# An antibody Fv against a Nocardia helix-turn-helix protein

The target was a helix-turn-helix protein from Nocardia.

Target sequence: MTDDEPTTPATAVHHDQRRDVLTPARLVDKHGEYGQYGFTLGTLAYWRHIGYGPASFTLGRRVFYRRTDVEKWITEQEERTRRGGTAAA

Starting Fv, numbered sequentially along each chain: VH: EVQLVQSGAEVKKPGESLKISCKGSGYTFTDYAIGWVRQMPGKGLEWMGIISPGDSISRYSPSFQGQVTISADKSITTAYLQWSSLKASDTAMYYCARAVFTERGVTMILWGQGTLVTVSS VL: DIVMTQTPLSSPVTLGQPASISCRSSQSLVNKQGVNQLSWLQQRPGQPPRLLIYEASTRASGVPDRFSGSGAGTDFTLKISRVEAEDVGVYYCMQTVQTPDTFGGGTKVEIK

Predicted starting complex, target first:
């Protein structure tokens, strides 16, 4: 029974920096964990402009993505566009 | 060297369909968006919409939503603007433009030569 | 939609004299990166639009230095320091801070 409870002592709280926040550069890295999707900096900027794609935020003037928002968006695209595989439904 | 070349002028009657083209060359077509702009005779510029050929995701100005279809075929580096049923009020010059999207923002940097569409009975 | 208002509608100018064109927007054109998303376009008679200025004040490649842009937020100006015969045409401001992208109504520059 595991529960995401935010009651741990403050001194024991750690964040996984590589897991929490992504830059556009990390998403477009052809050899990185999202390389299979073929994102480009231009595409990501275009999507942000038109209100499409993974949710993003800014710190100062720099753009970031939360990993969970990127993963959620990818999953939503797979579900929305799925075709074929009728036996797997 | 970097070019957007549009299809030739069209003379049509109301109710006919039409698909005009904008062929990009001299650059990686899928790395940039293509916008479409209307200019009615003697009038200013109107943004119609935009498409990214790499993912085929488009957006339309509310004024043109449902009035035209914007599409792209990345295999021949060509974007399209299409009407299913032309009206006389569609008589205009139509420009495609290449948009650059960066971390700083958006710029329409390169414009095609235009396609004149004339719709009359 | 962001409304873009240009003044004057027409600017007849004596050859060699300056011209100044104003563009006002209904809301700020500063994006989240602090950049003014305002471009100036030139349309010579019978030709497609051509980019002159982007990011309010940055001259595009190949544009003569007699063209300059200034302003921020909601008020912008294009200046031509000495009008030449080839500067005849219609000038548009354009915002790209949000969709739908919108243009000013245009300013016709002509030699009087």
């Amino acid at each position: 029974m595991t529960d995401d409870e935010p009651t741990t002592p403050a001194t024991a709280v750690h964040h996984d920096q590589r897991r929490d926040v992504l830059t556009p550069a990390r998403l477009v890295d052809k050899h990185g964990e999202y390389g299979q999707y073929g994102f480009t900096l231009g595409t990501l900027a275009y999507w942000r402009h038109i209100g499409y794609g993974p949710a993003s935020f800014t710190l100062g003037r720099r753009v970031f993505y939360r990993r969970t928002d990127v993963e959620k968006w990818i999953t939503e695209q797979e579900e929305r566009t799925r075709r074929g595989g009728t036996a797997a439904a | 060297e970097v070019q957007l070349v549009q299809s030739g002028a069209e003379v049509k009657k109301p109710g006919e369909s039409l698909k005009i083209s904008c062929k990009g060359s001299g650059y990686t077509f899928t790395d940039y968006a293509i916008g479409w702009v209307r200019q009615m005779p003697g009038k200013g510029l109107e943004w119609m919409g935009i498409i990214s050929p790499g993912d085929s995701i488009s957006r339309y100005s509310p004024s043109f939503q449902g009035q035209v279809t914007i599409s792209a075929d990345k295999s021949i580096t060509t974007a399209y603007l299409q009407w299913s049923s032309l009206k006389a009020s569609d008589t205009a010059m139509y420009y495609c433009a290449r948009a650059v999207f960066t971390e700083r923002g958006v710029t329409m940097i390169l414009w095609g030569q235009g396609t004149l569409v004339t719709v009359s009975s | 939609d962001i409304v873009m208002t240009q003044t004057p509608l027409s600017s007849p100018v004596t050859l060699g004299q300056p011209a100044s064109i104003s563009c006002r927007s209904s809301q700020s054109l500063v994006n989240k990166q602090g950049v003014n998303q305002l471009s100036w376009l030139q349309q010579r008679p019978g030709q497609p639009p051509r980019l002159l200025i982007y990011e309010a004040s940055t001259r595009a490649s190949g544009v003569p230095d007699r063209f300059s842009g200034s302003g921020a937020g909601t008020d912008f100006t294009l200046k031509i320091s000495r009008v030449e015969a080839e500067d005849v045409g219609v000038y548009y401001c354009m915002q790209t801070v949000q969709t739908p992208d919108t243009f000013g109504g245009g300013t016709k520059v002509e030699i009087k």

Every statement about binding derives from a prediction of the interface, with structures and outcomes alike computed rather than measured.

## Round 1. Heavy-chain E103->G

The substitution E103->G in heavy-chain CDR-H3 left predicted affinity about the same. The glutamate had formed a salt bridge with target R48, whereas glycine made no lasting contact, and light-chain Q33 also lost its backbone hydrogen bond to target R61. The salt bridge may have earned little more than the cost of desolvating its charges. The starting design remained the baseline.

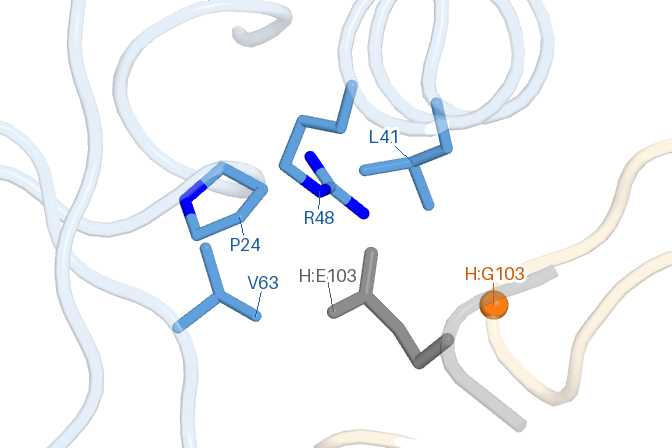
Heavy-chain E103->G, with the old side chain in gray, the new residue in orange and target P24, L41, R48 and V63 in blue. Throughout, dashed lines are the polar contacts of just the one model drawn; only those that persist from model to model count as bonds in the text.

## Round 2. Light-chain V97->T

With V97->T in light-chain CDR-L3, the modelled interaction was essentially unchanged. Valine and the similarly shaped threonine both only grazed target H49, so the added hydroxyl probably had little to engage. Valine was retained.

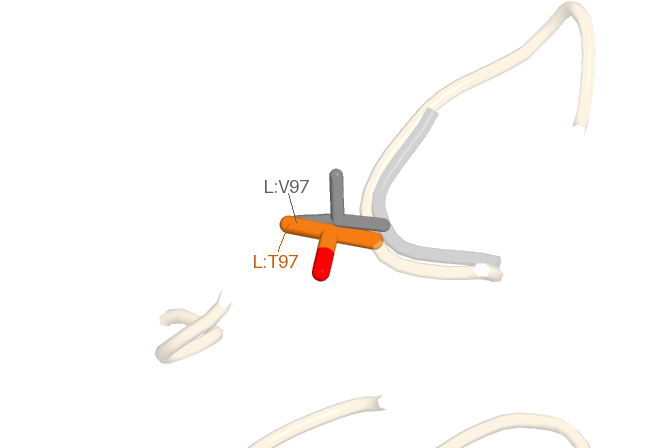
Light-chain V97->T, with no target residue near enough to be drawn.

## Round 3. Heavy-chain I51->D + D55->W

Heavy-chain I51->D + D55->W, both in CDR-H2, made no appreciable difference to predicted binding and were not kept. Position 51 merely brushed target Y46 with either residue. D55 had lain against target W47 and hydrogen-bonded to it, while tryptophan gave up that bond and spread across target F39, T43 and W47. Broader contact may have offset the lost bond, although the two substitutions were not tested separately.

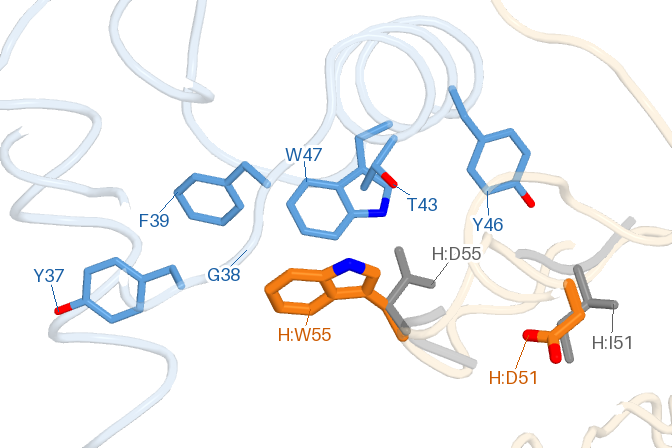
Heavy-chain I51->D + D55->W, with target residues including F39, T43, Y46 and W47.

## Round 4. Light-chain Q33->L + G34->K

Predicted affinity held level after light-chain Q33->L + G34->K in CDR-L1. Leucine lost the glutamine's backbone hydrogen bond to target R61 but lay along R61, R62 and V63. Lysine rested against target R61, which glycine had scarcely reached. The extra contact brought no net benefit, perhaps because it cost a hydrogen bond and put like charges close together. The baseline stood.

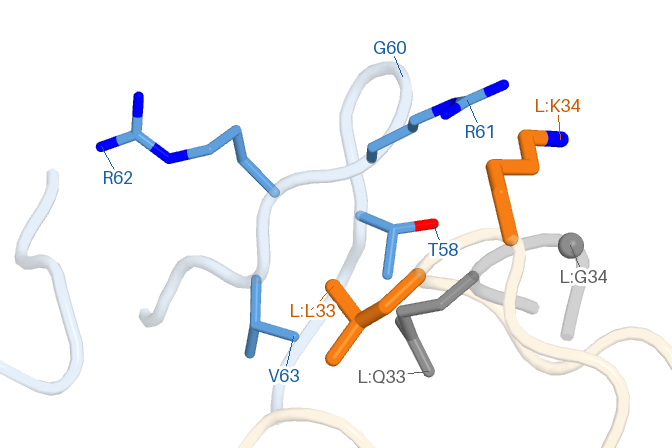
Light-chain Q33->L + G34->K, with target T58, G60, R61, R62 and V63.

## Round 5. Heavy-chain A33->G + light-chain G34->Y

Heavy-chain A33->G + light-chain G34->Y gave neither a better nor a poorer predicted binder. In CDR-H1, removing the alanine methyl group ended its contact with target Y46. In CDR-L1, tyrosine settled against target G60 and R61. A small loss and a small gain could have cancelled, or both could have been unimportant. Neither substitution was carried forward.

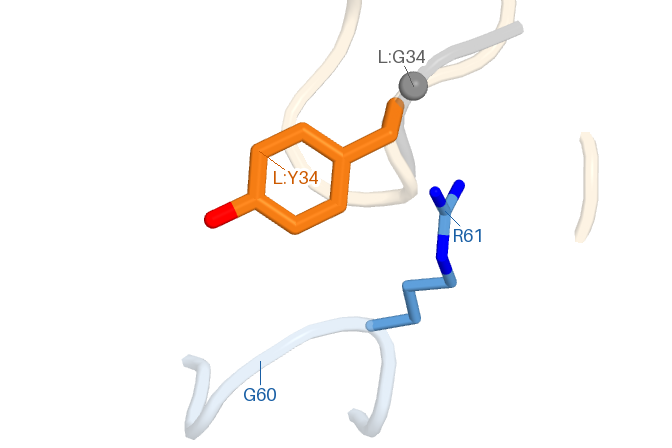
Light-chain G34->Y beside target G60 and R61.

## Round 6. Heavy-chain G54->R

Heavy-chain G54->R in CDR-H2 produced a large predicted gain and became the baseline. Glycine had made no consistent contact, and arginine reached target T40 and T43, though only lightly. Elsewhere, light-chain T99 gained contact with target I50. These modest changes did not explain the size of the effect. A long polar side chain could suit the threonine hydroxyls, and replacing glycine may also have steadied the loop.

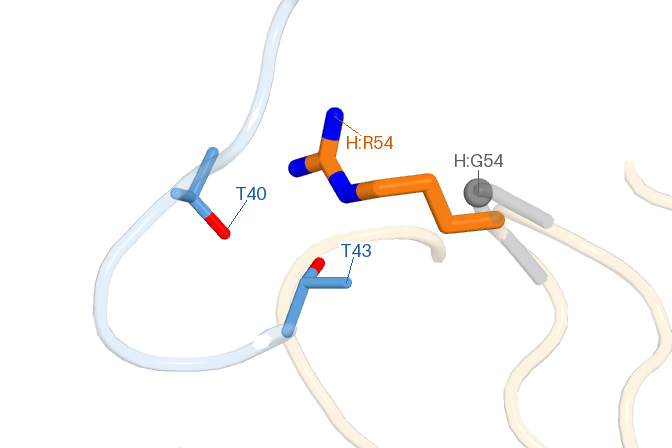
Heavy-chain G54->R beside target T40 and T43.

## Round 7. Heavy-chain S58->T

The modelled interaction was about as strong with heavy-chain S58->T as without it. Both residues at this CDR-H2 position only skimmed target Y46. Neighbouring heavy-chain I57 gained close contact with that tyrosine, to no evident advantage, and serine stayed.

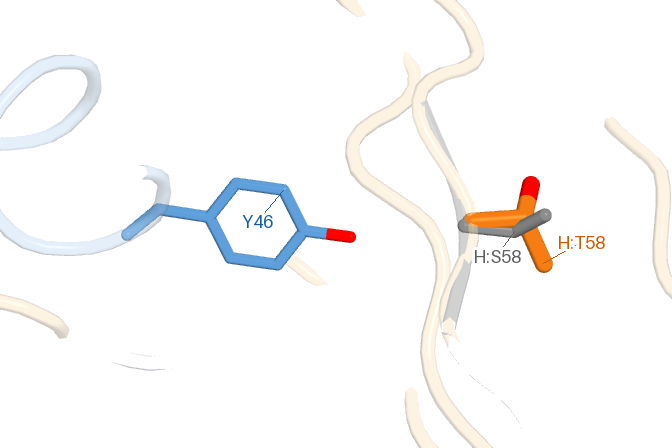
Heavy-chain S58->T near target Y46.

## Round 8. Heavy-chain T102->I + V106->G

In CDR-H3, heavy-chain T102->I + V106->G left predicted binding where it was. Position 102 remained at the fringe of target A45, and glycine gave up the valine's contact with target H49. Heavy-chain E103 exchanged its salt bridge to target R48 for contact with target V63 and a hydrogen bond to that residue's backbone. This part of the loop seemed to have alternative arrangements of similar worth. The pair was not adopted.

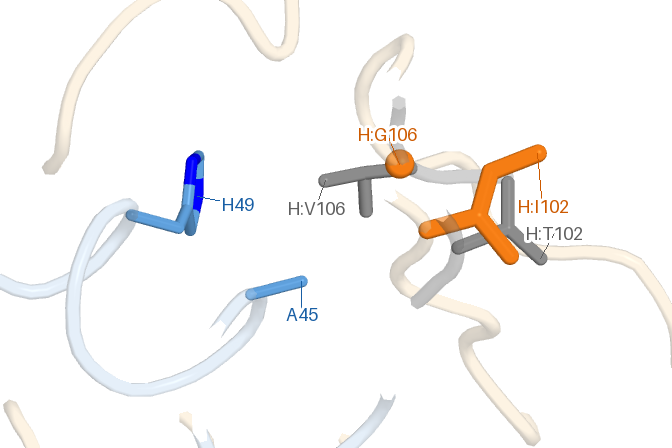
Heavy-chain T102->I + V106->G, with target A45 and H49.

## Round 9. Heavy-chain F101->Y

Heavy-chain F101->Y in CDR-H3 was predicted to be roughly neutral, and phenylalanine was retained. Either ring lay against target A45, Y46 and H49. Heavy-chain I57 gained contact with target Y46, while light-chain T99 lost its hold on target H49 and I50, and light-chain D101 lost its hydrogen bond to H49. Preserving the aromatic contact may have mattered more than these surrounding shifts.

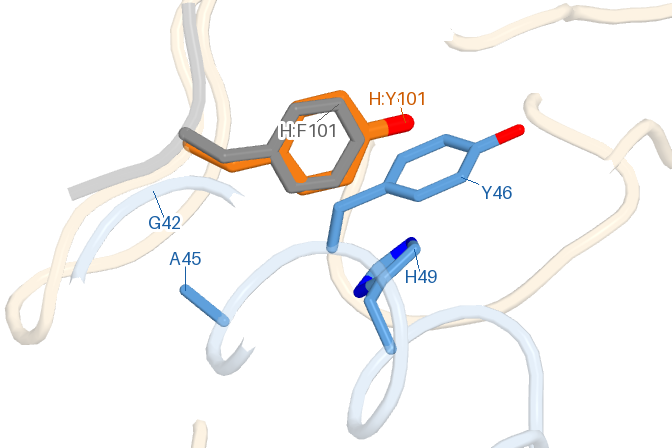
Heavy-chain F101->Y among target G42, A45, Y46 and H49.

## Round 10. Light-chain T99->L

Predicted affinity was higher with light-chain T99->L in CDR-L3, which joined the baseline. Leucine met target H49 and I50, just as threonine had, but its larger, wholly nonpolar side chain probably matched the ring and the aliphatic surface better. Heavy-chain I57 also closed against target I50. The gain came even though heavy-chain D55 no longer nestled against target W47 and light-chain D101 lost its hydrogen bond to target H49.

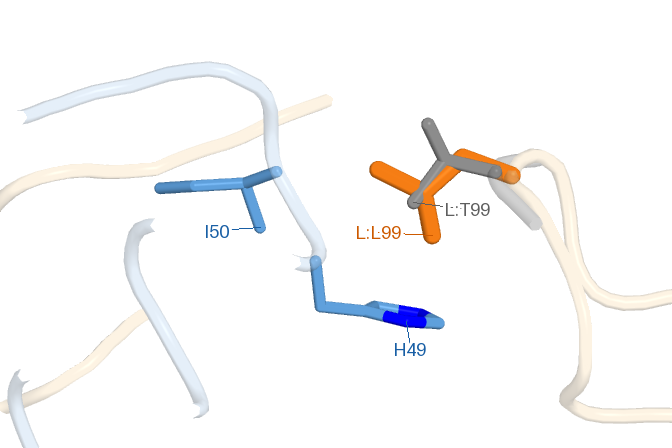
Light-chain T99->L beside target H49 and I50.

## Round 11. Heavy-chain S52->Y + light-chain Q33->E

Heavy-chain S52->Y + light-chain Q33->E made a poorer predicted binder and were set aside. In CDR-H2, tyrosine kept contact with target Y46 and added T43, but lost the serine's backbone hydrogen bond to Y46. In CDR-L1, glutamate leaned on target V63, where glutamine had lightly touched T58, R61 and V63. Either the missing bond or a charge beside a nonpolar residue could have been responsible.

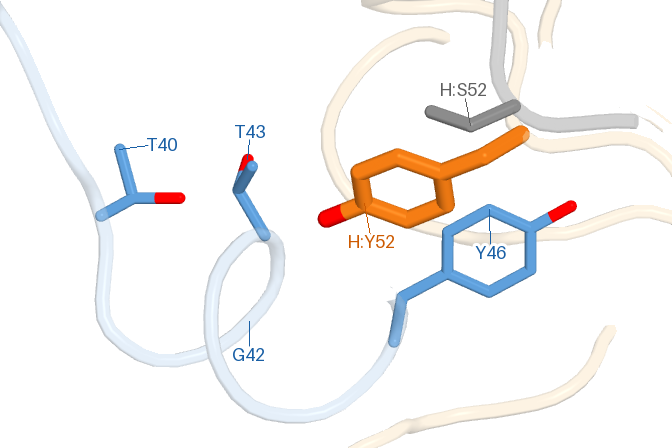
Heavy-chain S52->Y, with target T40, G42, T43 and Y46.

## Round 12. Light-chain L99->K

The modelled interaction became far weaker with light-chain L99->K. Lysine still met target H49 but lost target I50, and renewed close contact between heavy-chain D55 and target W47 did not compensate. The order of leucine, then threonine, then lysine suggested that this site rewarded nonpolar surface and penalized a partly buried charge. Leucine stayed in the baseline.

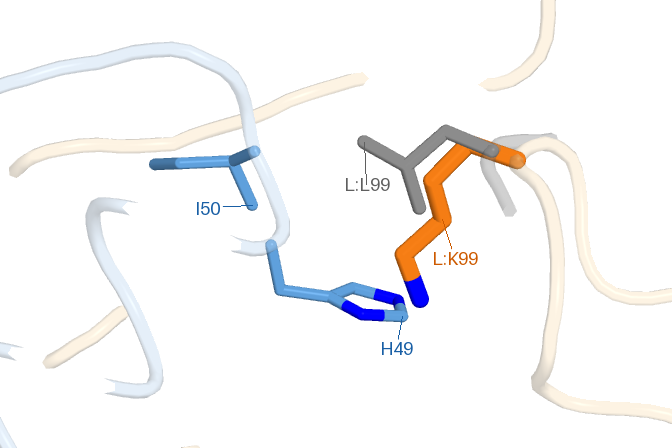
Light-chain L99->K beside target H49 and I50.

## Round 13. Heavy-chain S52->L + V106->N

Heavy-chain S52->L + V106->N were predicted to strengthen binding, and both were carried forward. In CDR-H2, leucine preserved the serine's contact and backbone hydrogen bond with target Y46 while extending to T43. In CDR-H3, asparagine made only glancing contact with target H49, against which valine had rested. Filling the space beside T43 was a plausible source of the gain, but neither substitution could be credited alone.

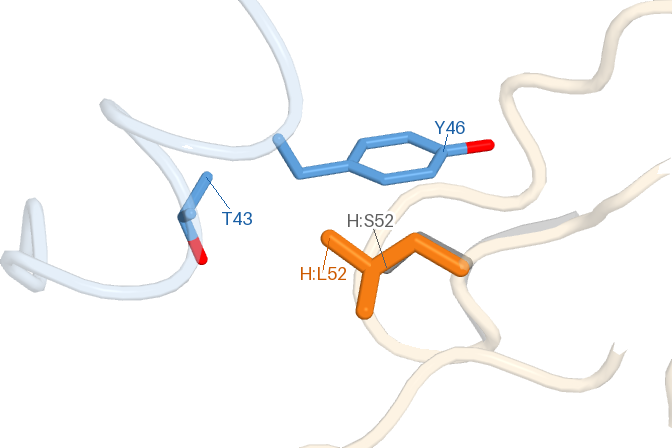
Heavy-chain S52->L beside target T43 and Y46.

## Round 14. Heavy-chain S58->D

No clear change in predicted affinity followed heavy-chain S58->D, so the baseline stood. Aspartate, like serine and threonine before it, hardly reached target Y46. This CDR-H2 position appeared too peripheral to discriminate among small polar residues, even a charged one.

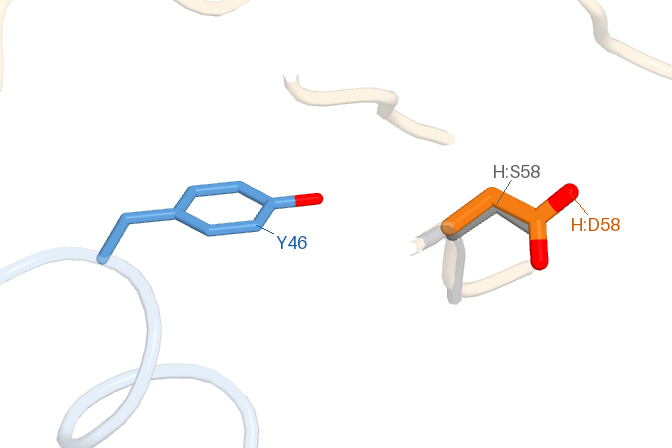
Heavy-chain S58->D near target Y46.

## Round 15. Heavy-chain L52->Y

Heavy-chain L52->Y gave a comparable predicted binder and was not kept. Tyrosine covered target G42 as well as T43 and Y46, but lacked the backbone hydrogen bond to Y46. Heavy-chain A33 lost contact with target Y46, and heavy-chain R54 lost a hydrogen bond that it had by then formed with target T43. The wider ring contact may have balanced these losses.

Tyrosine was therefore tolerated here, which hinted that the predicted loss in round 11 arose from light-chain Q33->E or depended on the surrounding sequence. It also left open a role for heavy-chain N106 in round 13.

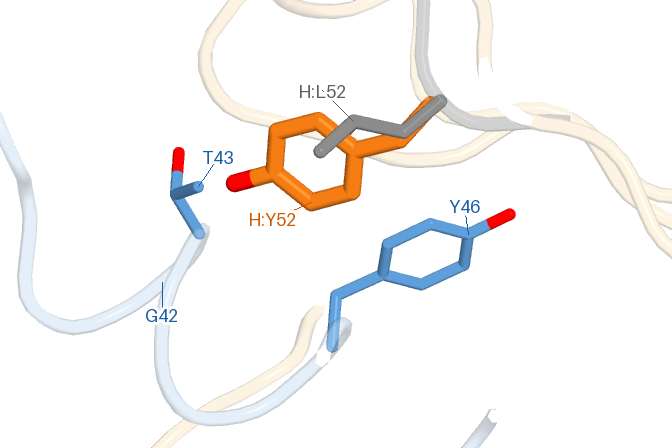
Heavy-chain L52->Y, with target G42, T43 and Y46.

## Round 16. Heavy-chain I50->L + R59->M

A large predicted loss followed heavy-chain I50->L + R59->M in CDR-H2, and the pair was dropped. Leucine touched target Y46, as isoleucine had. Methionine stayed against target I50 but could not replace the arginine's hydrogen bond to its backbone, while heavy-chain D55 regained close contact with target W47. An unsatisfied backbone carbonyl was a likely cost, although altered branching at heavy-chain position 50 could also have contributed.

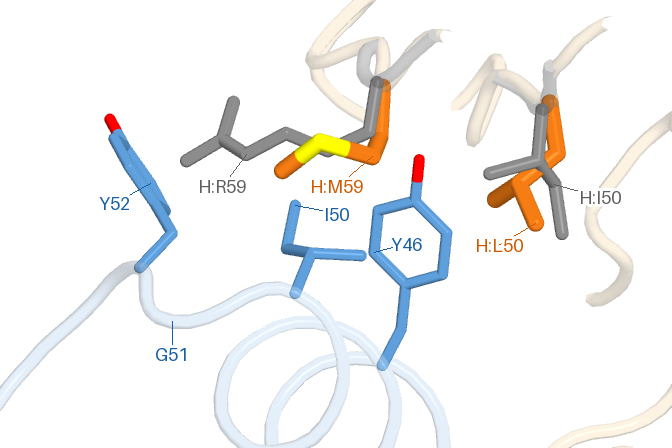
Heavy-chain I50->L + R59->M, with target Y46, I50, G51 and Y52.

## Round 17. Heavy-chain F101->I

Predicted affinity was far lower with heavy-chain F101->I, leaving the baseline unchanged. Isoleucine still reached target A45, Y46 and H49, so the identity of its partners did not explain the loss. Heavy-chain N106 gained a hydrogen bond to target H49, and heavy-chain R54 lost its bond to target T43, a loss tolerated in round 15. Since tyrosine had been accepted at position 101, a flat aromatic ring probably fitted this helix surface in a way a branched chain could not.

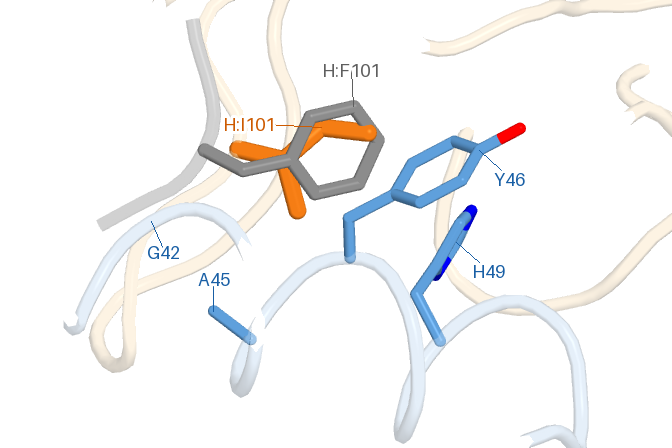
Heavy-chain F101->I among target G42, A45, Y46 and H49.

## The final design

The best design was that of round 13, a far better predicted binder than the start, with a confidently modelled interface. It carried heavy-chain S52->L + G54->R + V106->N and light-chain T99->L.

Final sequence: VH: EVQLVQSGAEVKKPGESLKISCKGSGYTFTDYAIGWVRQMPGKGLEWMGIILPRDSISRYSPSFQGQVTISADKSITTAYLQWSSLKASDTAMYYCARAVFTERGNTMILWGQGTLVTVSS VL: DIVMTQTPLSSPVTLGQPASISCRSSQSLVNKQGVNQLSWLQQRPGQPPRLLIYEASTRASGVPDRFSGSGAGTDFTLKISRVEAEDVGVYYCMQTVQLPDTFGGGTKVEIK

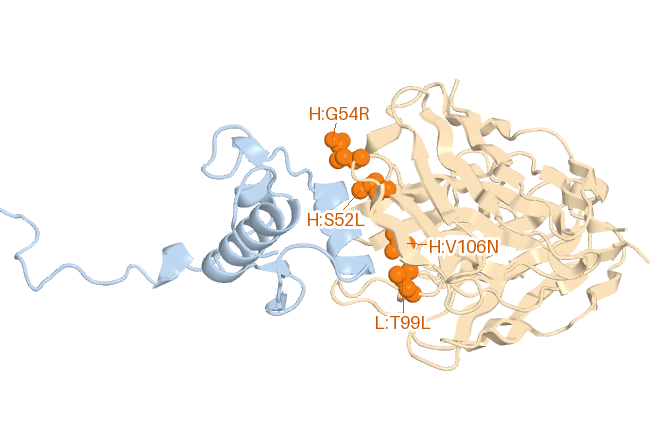
The whole final complex, with the target in pale blue, the binder in pale orange and side chains that differ from the start as orange spheres.

## What this target wants from a binder

The predictions favored a binder that covered the target helix from T43 to I50 with closely fitted nonpolar side chains, bordered by hydrogen bonds. The clearest preferences were an aromatic ring at heavy-chain 101 against target A45, Y46 and H49, leucine at light-chain 99 against target H49 and I50, and arginine over glycine at heavy-chain 54, near target T43. They also favored keeping heavy-chain I50 and R59 together, the first against target Y46 and the second bonded to the backbone of target I50. Heavy-chain L52 and N106 were likewise supported as a pair.

The changes to avoid were lysine at light-chain 99, a branched aliphatic residue at heavy-chain 101, heavy-chain I50->L + R59->M and, less severely, heavy-chain S52->Y + light-chain Q33->E. Added contact with target G60 to V63 brought no predicted gain in the combinations tried, and the salt bridge to target R48 appeared dispensable.